Interviewer: A phenylalanine sits amid the helices of this site, on a serine aminopeptidase S33 domain-containing protein from Bacillales.

The target is: MIGCLLIHGFTGSPYEVEPIARHFEGRGWRIEAPVLAGHDGHELSLRQVTWQDWIRSAEEVLQDMLLTCRSVYVVGFSMGGLIAAHLAARYPVDKLVLLSASLFYINPRQLFKDAANIIKQHFTTGADAKEVYRRYLRKATSTPPRAVIHFRHLVKILKQELPHVTVPTLIIQGGKDDLVEPRSAEYIYSTIRSEEKYLHILPESKHIICHDCEQEQLLSLIDNFLDPGHHEHEGEIKSES

The starting minibinder is: MLEELAAAILKHLPGPIAAKLINNLREYANNPEVLFGPDDSPRARREFEEALRDLEREARRRGWPLRP

Predicted complex (target, then binder):
């Protein structure tokens, strides 16, 4: 049995990686997308946990999968990408996929500028601004600064572990990612010591890459990397690496 | 930077929501290494702290429920 562990990002949920879980449904894989410690949507829960607790949440699932699966793949989005790399450096993970991995994340001060614009747009424009405002407000009121401090510590520590990644690795980032600097994927690619590693930039995608406009291309890249012999139907075009 | 956010908060947000955001800004001010790195001038930090102080003063004048 193949295991596939999907790790969501900071302040997010398994929704961020759900399209990957759905794509591999029905292949006889054990697919796990745990909710990281404190990420239940309640502000106090996130305030009461540490970056070590986030890692432990994914690590415990991985340890169980290693007992029951002959091969284990780890897919991480954003902060979950750094956690995935950390686990792949320390456990017998067979393949690693990094999506919008948050090595060079924007400073909270830039988020303050963006917040001002979001608030102003909500009260001066139509329905589209209203949805962006509601999402921002929910995140801003449920994300304690203490959690941001832990996130930045996690990034600093896990950056130093990248040279210990040696498993086959696929790295994908959006070319229009406005939260993680595009040079993050290039840095990760050059720093990991995997003999088999691939870097793809999806030029029109922003940060939430699994739910963006290039989802089909994203899923094709991941499918070809994780399940290279699979042909779901005639007419499916096999990607070249 | 903070000046534009402060103005938007004061102009548009209900008091309880605004107070939550202001309390978060105060916590960032108490952990400046999260906001400011070695490449930032000391002036950038002072401007942030001054804008926050002005925002806190106005929020208290309005009776918004800031933490002590």

What meets that phenylalanine?

Designer: Target F112 is surrounded by binder L5, L25, Y28, L35 and F48. Every structure and binding outcome here is a computer prediction, not a measurement. The binder has 68 residues, so higher numbers always belong to the target, and lower ones are the binder's unless stated otherwise.

Interviewer: Is the V34→Y mutant likely to gain or lose affinity?

Designer: Likely neither; predicted affinity holds. On helix 3, valine touches target I149 and R152. Tyrosine keeps I149 and makes a backbone hydrogen bond to R152, while neighbouring contacts come and go. The starting design remains the current lead.

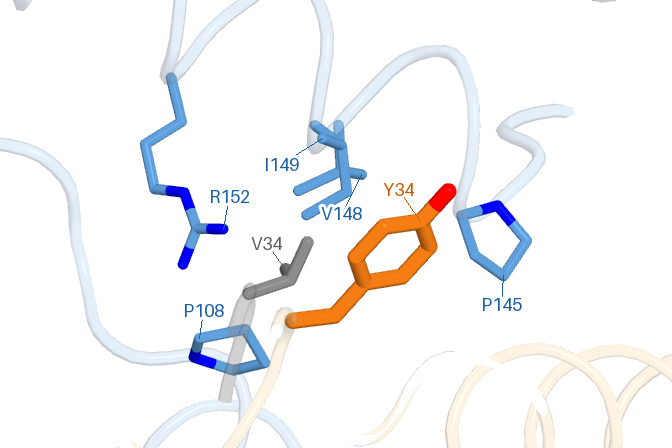
V34→Y near target P145, V148, I149 and R152, with the old side chain gray, the new one orange and target residues blue. The close-ups each come from a single predicted structure, whose polar contacts are dashed; some don't hold up in repeat predictions, and the text doesn't count them.

Interviewer: How would you classify H12→V/Y28→I: enhancing, neutral or detrimental?

Designer: Strongly detrimental, by prediction. H12 lies against target I119 and F123, and Y28 against F112, P145 and V148. The mutant cannot be placed reliably, so I can only infer that short, branched side chains fail to cover what the rings cover.

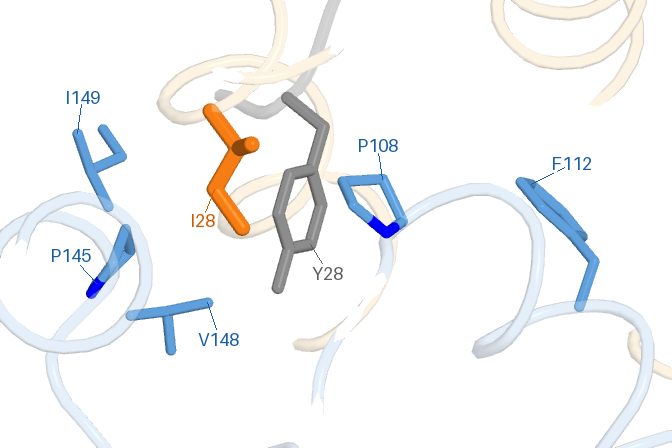
Y28→I beside target P108, F112, P145 and V148.

Interviewer: In which direction does H12→R/N24→D/Y28→L push binding?

Designer: Downward, in the model. Arginine retains histidine's partners, but D24 loses the hydrogen bond to the backbone of target A140, and L28 leaves the F112 patch for T141. The binder shifts, and L13, I17 and K20 lose contacts too. No one replacement can be singled out.

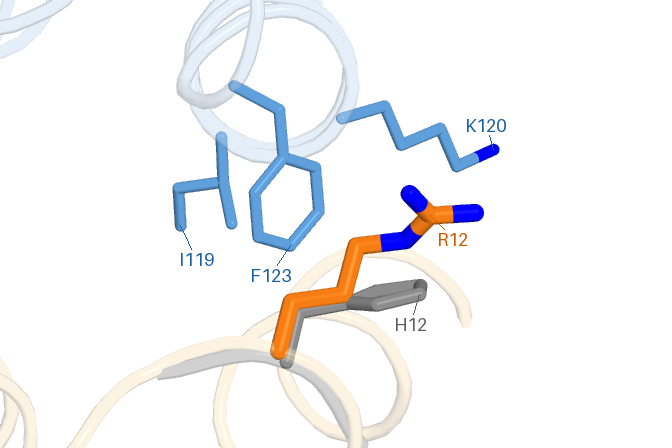
H12→R with target I119, K120 and F123, the old binder laid onto the new pose.

Interviewer: Where, if anywhere, would A8→I/L25→F move binding?

Designer: It is expected to fall. On helix 1, isoleucine reaches beyond target I119 to A116 and K120, while F25 meets F112 as leucine does. The contacts don't explain the loss, though the added bulk may crowd the fit.

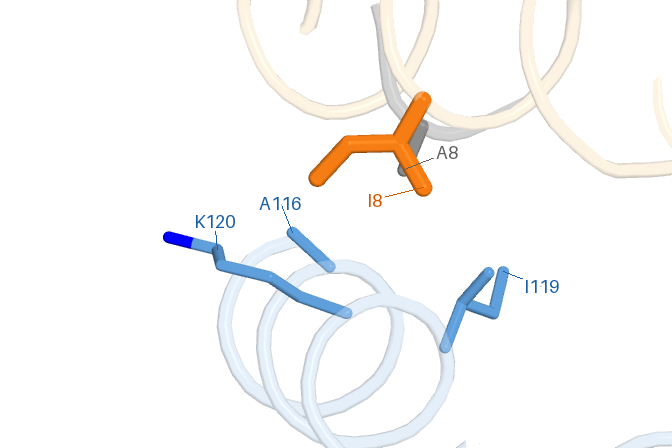
A8→I against target A116, I119 and K120.

Interviewer: Briefly, H12→Y/N23→D and binding?

Designer: The pair improves predicted binding and becomes the current lead. Tyrosine keeps target I119 and F123 and adds K120, whose long hydrocarbon stem can rest against a ring. Position 23 has no lasting target contact either way, so Y12 is the likelier contributor, but it is not tested alone.

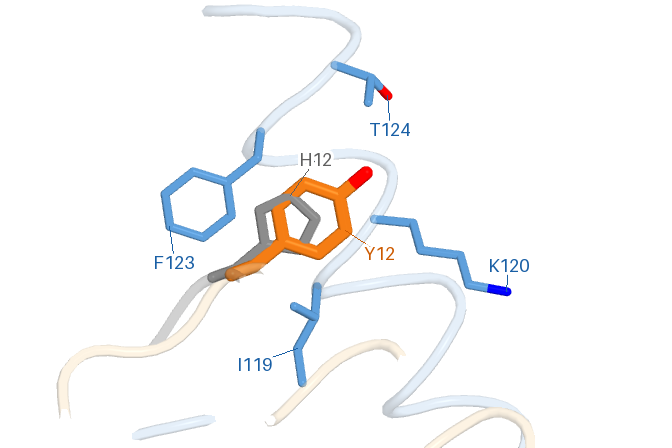
H12→Y among target I119, K120, F123 and T124.

Interviewer: Should Y12→S/N24→E/F36→Y gain or lose affinity?

Designer: It is predicted to lose a great deal, with no dependable bound arrangement. Serine removes the ring facing target I119, K120 and F123, glutamate puts a charge where N24 bonds to the backbone, and tyrosine alters the ring beside R109. Any of them could contribute.

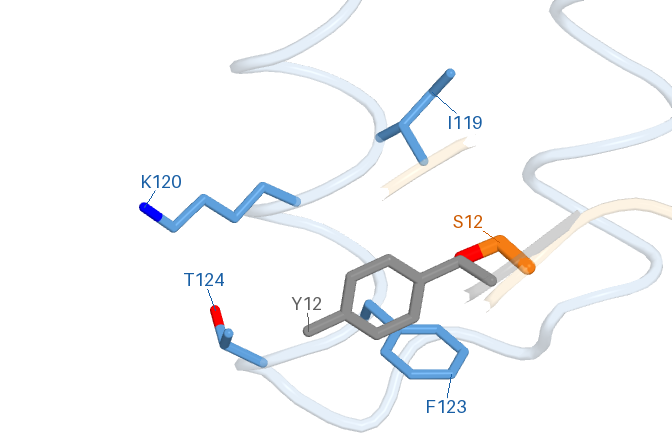
Y12→S facing target I119, K120, F123 and T124.

Interviewer: Is N24→Q enhancing, neutral or detrimental?

Designer: Enhancing, as computed, and it joins the current lead. On helix 2, asparagine bonds to the backbone of target A140. Glutamine, one carbon longer, lies against T141 and bonds to the backbone of T143 instead. Y28 also gains a bond to that backbone and a contact with P144. Despite some losses elsewhere, the longer amide seems to seat the helix better against this target loop.

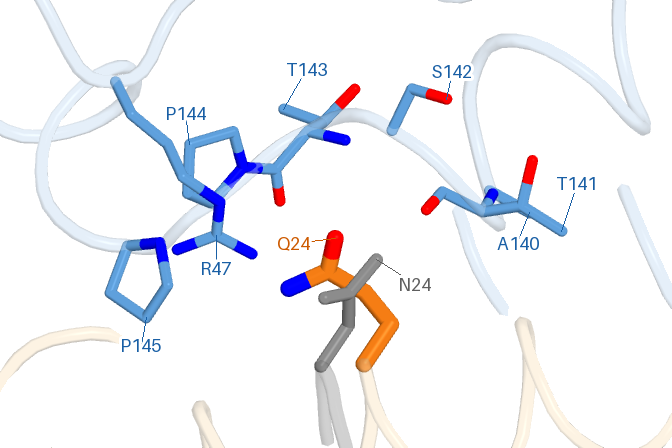
N24→Q alongside target A140, T141, T143, P144 and P145.

Interviewer: Which way does A8→I/L21→M/Q24→H push binding?

Designer: Nowhere; modelled binding stays about level, and the current lead stands. I8 adds target A116 and K120, M21 trades A140 for I119, and H24 bonds to the backbones of T141 and T143. Meanwhile L5, Y12 and Y28 give up contacts, which may cancel the gains.

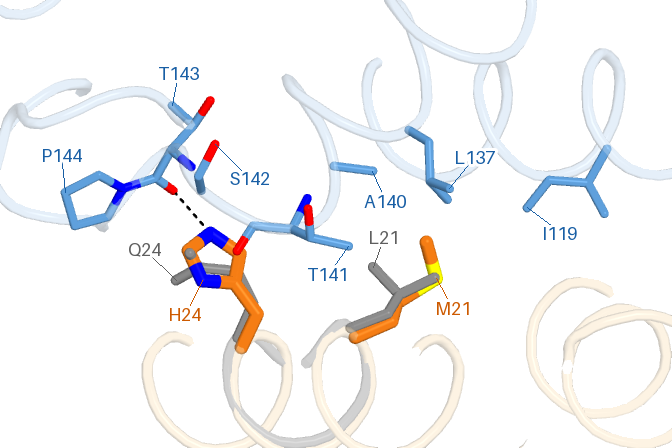
Q24→H and L21→M with target I119, A140, T141, S142 and T143.

Interviewer: In what direction, if any, would E27→I move binding?

Designer: Sharply downward, the model says. Isoleucine still touches target P145 but cannot keep glutamate's salt bridge to target R47. Next door, Y28 loses P108, F112 and its bond to T143. The charge pair may therefore help position the tyrosine as well as attract the target.

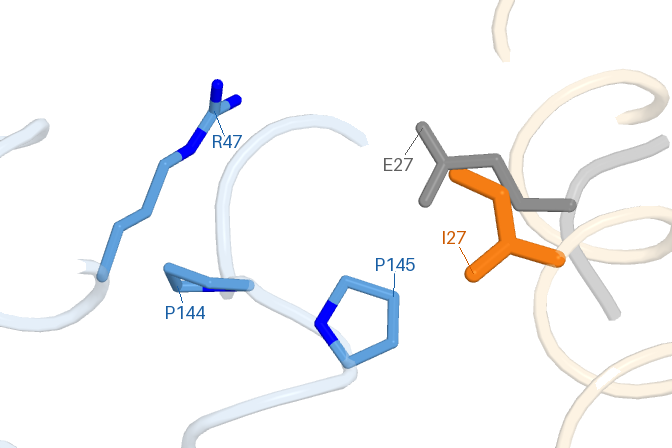
E27→I near target R47, P144 and P145.

Interviewer: In short, what does A6→K/N31→L/A51→R do to binding?

Designer: It improves it, by prediction, and all three enter the current lead. Loop residue 31 touches target P145 before and after, and leucine may suit that nonpolar ring better. Positions 6 and 51 make no persistent target contact. Elsewhere M1 gains K113 and L21 gains F112, but the credit cannot be divided among the replacements.

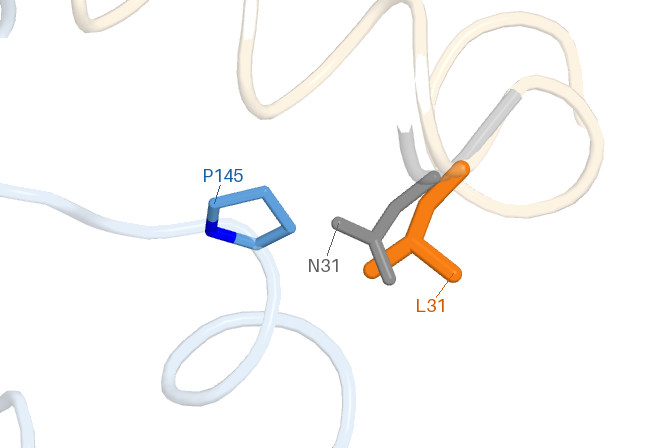
N31→L next to target P145.

Interviewer: Is L13→F/Y28→L likely to gain or lose affinity?

Designer: A heavy loss is expected, and the mutant's placement is uncertain. L13 touches target I119. Y28 now nestles among P108, F112, P144, P145 and V148 and bonds to the backbones of T143 and P144. Leucine has neither its reach nor its hydroxyl, though F13 may also cost something.

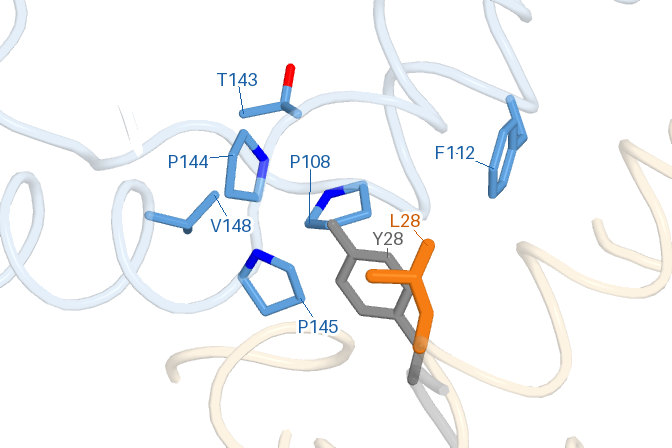
Y28→L amid target P108, F112, T143, P144, P145 and V148.

Interviewer: How do you classify L13→F/D39→Y?

Designer: As severely detrimental to computed affinity. F13 keeps target I119 and adds L137, but Y39 only grazes R109, where aspartate forms a salt bridge. A8 also loses I119, and Q24 its bond to T143. The lost charge, the larger loop residue or both could be responsible.

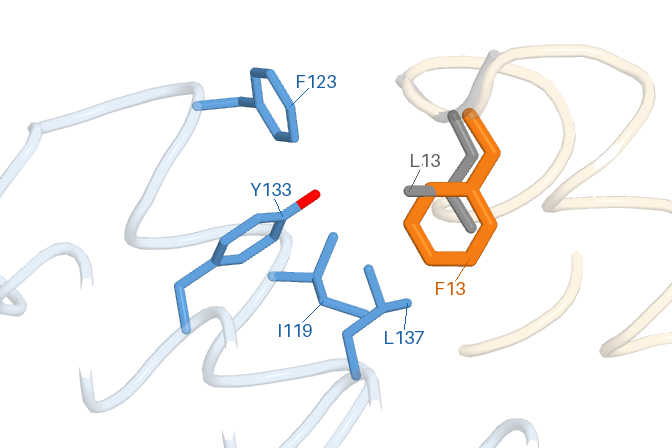
L13→F beside target I119, F123, Y133 and L137.

Interviewer: In which direction does L5→H/Y12→R/Y28→R push binding?

Designer: Far downward in the prediction, with no trustworthy pose. In the current lead, L5 covers target F112 and A116, Y12 the surface around F123, and Y28 the patch between F112 and P145. Polar or charged side chains probably suit these largely greasy surfaces poorly.

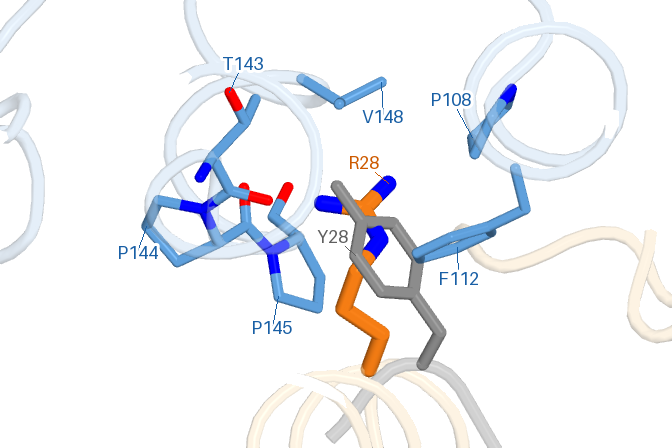
Y28→R with target P108, F112, P144 and P145, the mutant laid onto the earlier design's pose.

Interviewer: Would L25→V/Y28→L move binding either way?

Designer: Steeply downward, as modelled. The shorter V25 scarcely reaches target F112. L28 keeps F112 but none of tyrosine's other partners or hydrogen bonds, and L21 loses F112. Shrinking both side chains plausibly leaves the centre of the interface underfilled.

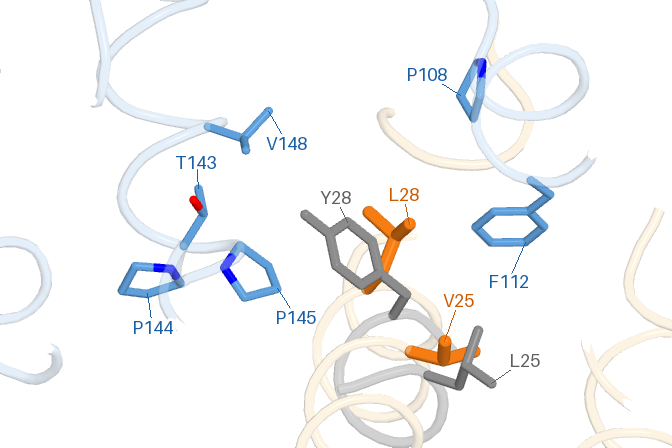
Y28→L and L25→V near target P108, F112, P145 and V148.

Interviewer: Briefly, L25→I/E27→L/F36→L and binding?

Designer: Predicted binding is badly impaired, and the pose is too doubtful to read. The replacements reshape the side chains facing target F112 and R109 and remove the acid paired with target R47. That missing charge echoes E27→I and might be enough by itself.

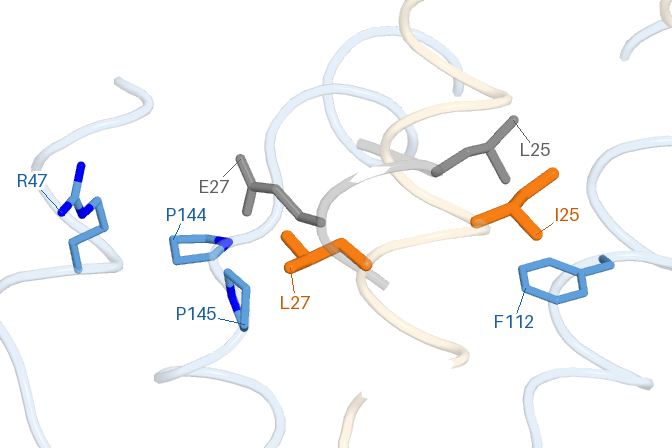
E27→L and L25→I with target R47, F112, P144 and P145.

Interviewer: Would L35→E gain or lose affinity?

Designer: It is predicted to lose much of it. Leucine rests against target R109, with a backbone hydrogen bond there too. Glutamate might seem a natural partner for arginine, yet it leaves R109 and merely brushes R152, while L21 loses F112 and T141. Nonpolar packing here apparently helps seat the binder.

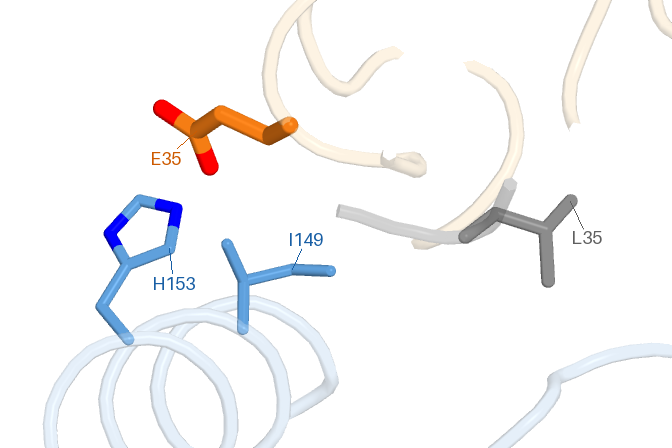
L35→E near target I149 and H153, the old binder laid onto the new pose.

Interviewer: Which design comes out best overall?

Designer: The one carrying A6→K/H12→Y/N23→D/N24→Q/N31→L/A51→R. It is predicted to bind far better than the start, with a confidently modelled interface.

Its sequence is: MLEELKAAILKYLPGPIAAKLIDQLREYANLPEVLFGPDDSPRARREFEERLRDLEREARRRGWPLRP

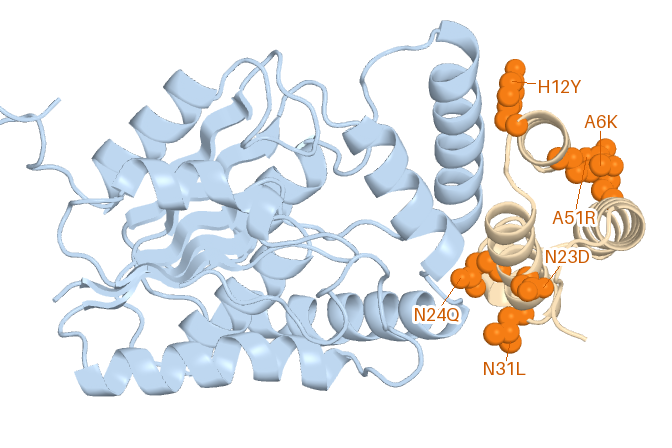
The whole final complex, with the target pale blue, the binder pale orange and side chains that differ from the start as orange spheres.

Interviewer: So what does this target want from a binder?

Designer: The predictions favor a nonpolar centre, with L5, L21, L25 and Y28 around target F112, and that tyrosine also bonding to the target's loop backbone. They favor another tyrosine at 12, against target I119 and F123, and a neutral hydrogen bonder at 24 long enough to reach T143. Glutamine helps there on its own, and histidine is tolerated in combination. Around the edge, they favor E27 paired with target R47, and L35 and probably D39 against R109. Position 34 accepts valine or tyrosine.

The clearest things to avoid are trading the acid at 27 for a hydrophobic side chain and putting an acid at 35. Every mutant lacking Y28 also fares worse, although each carries other replacements. Extra bulk at 8, 13 or 25 brings no predicted gain in the combinations tried, even where it touches more of the target.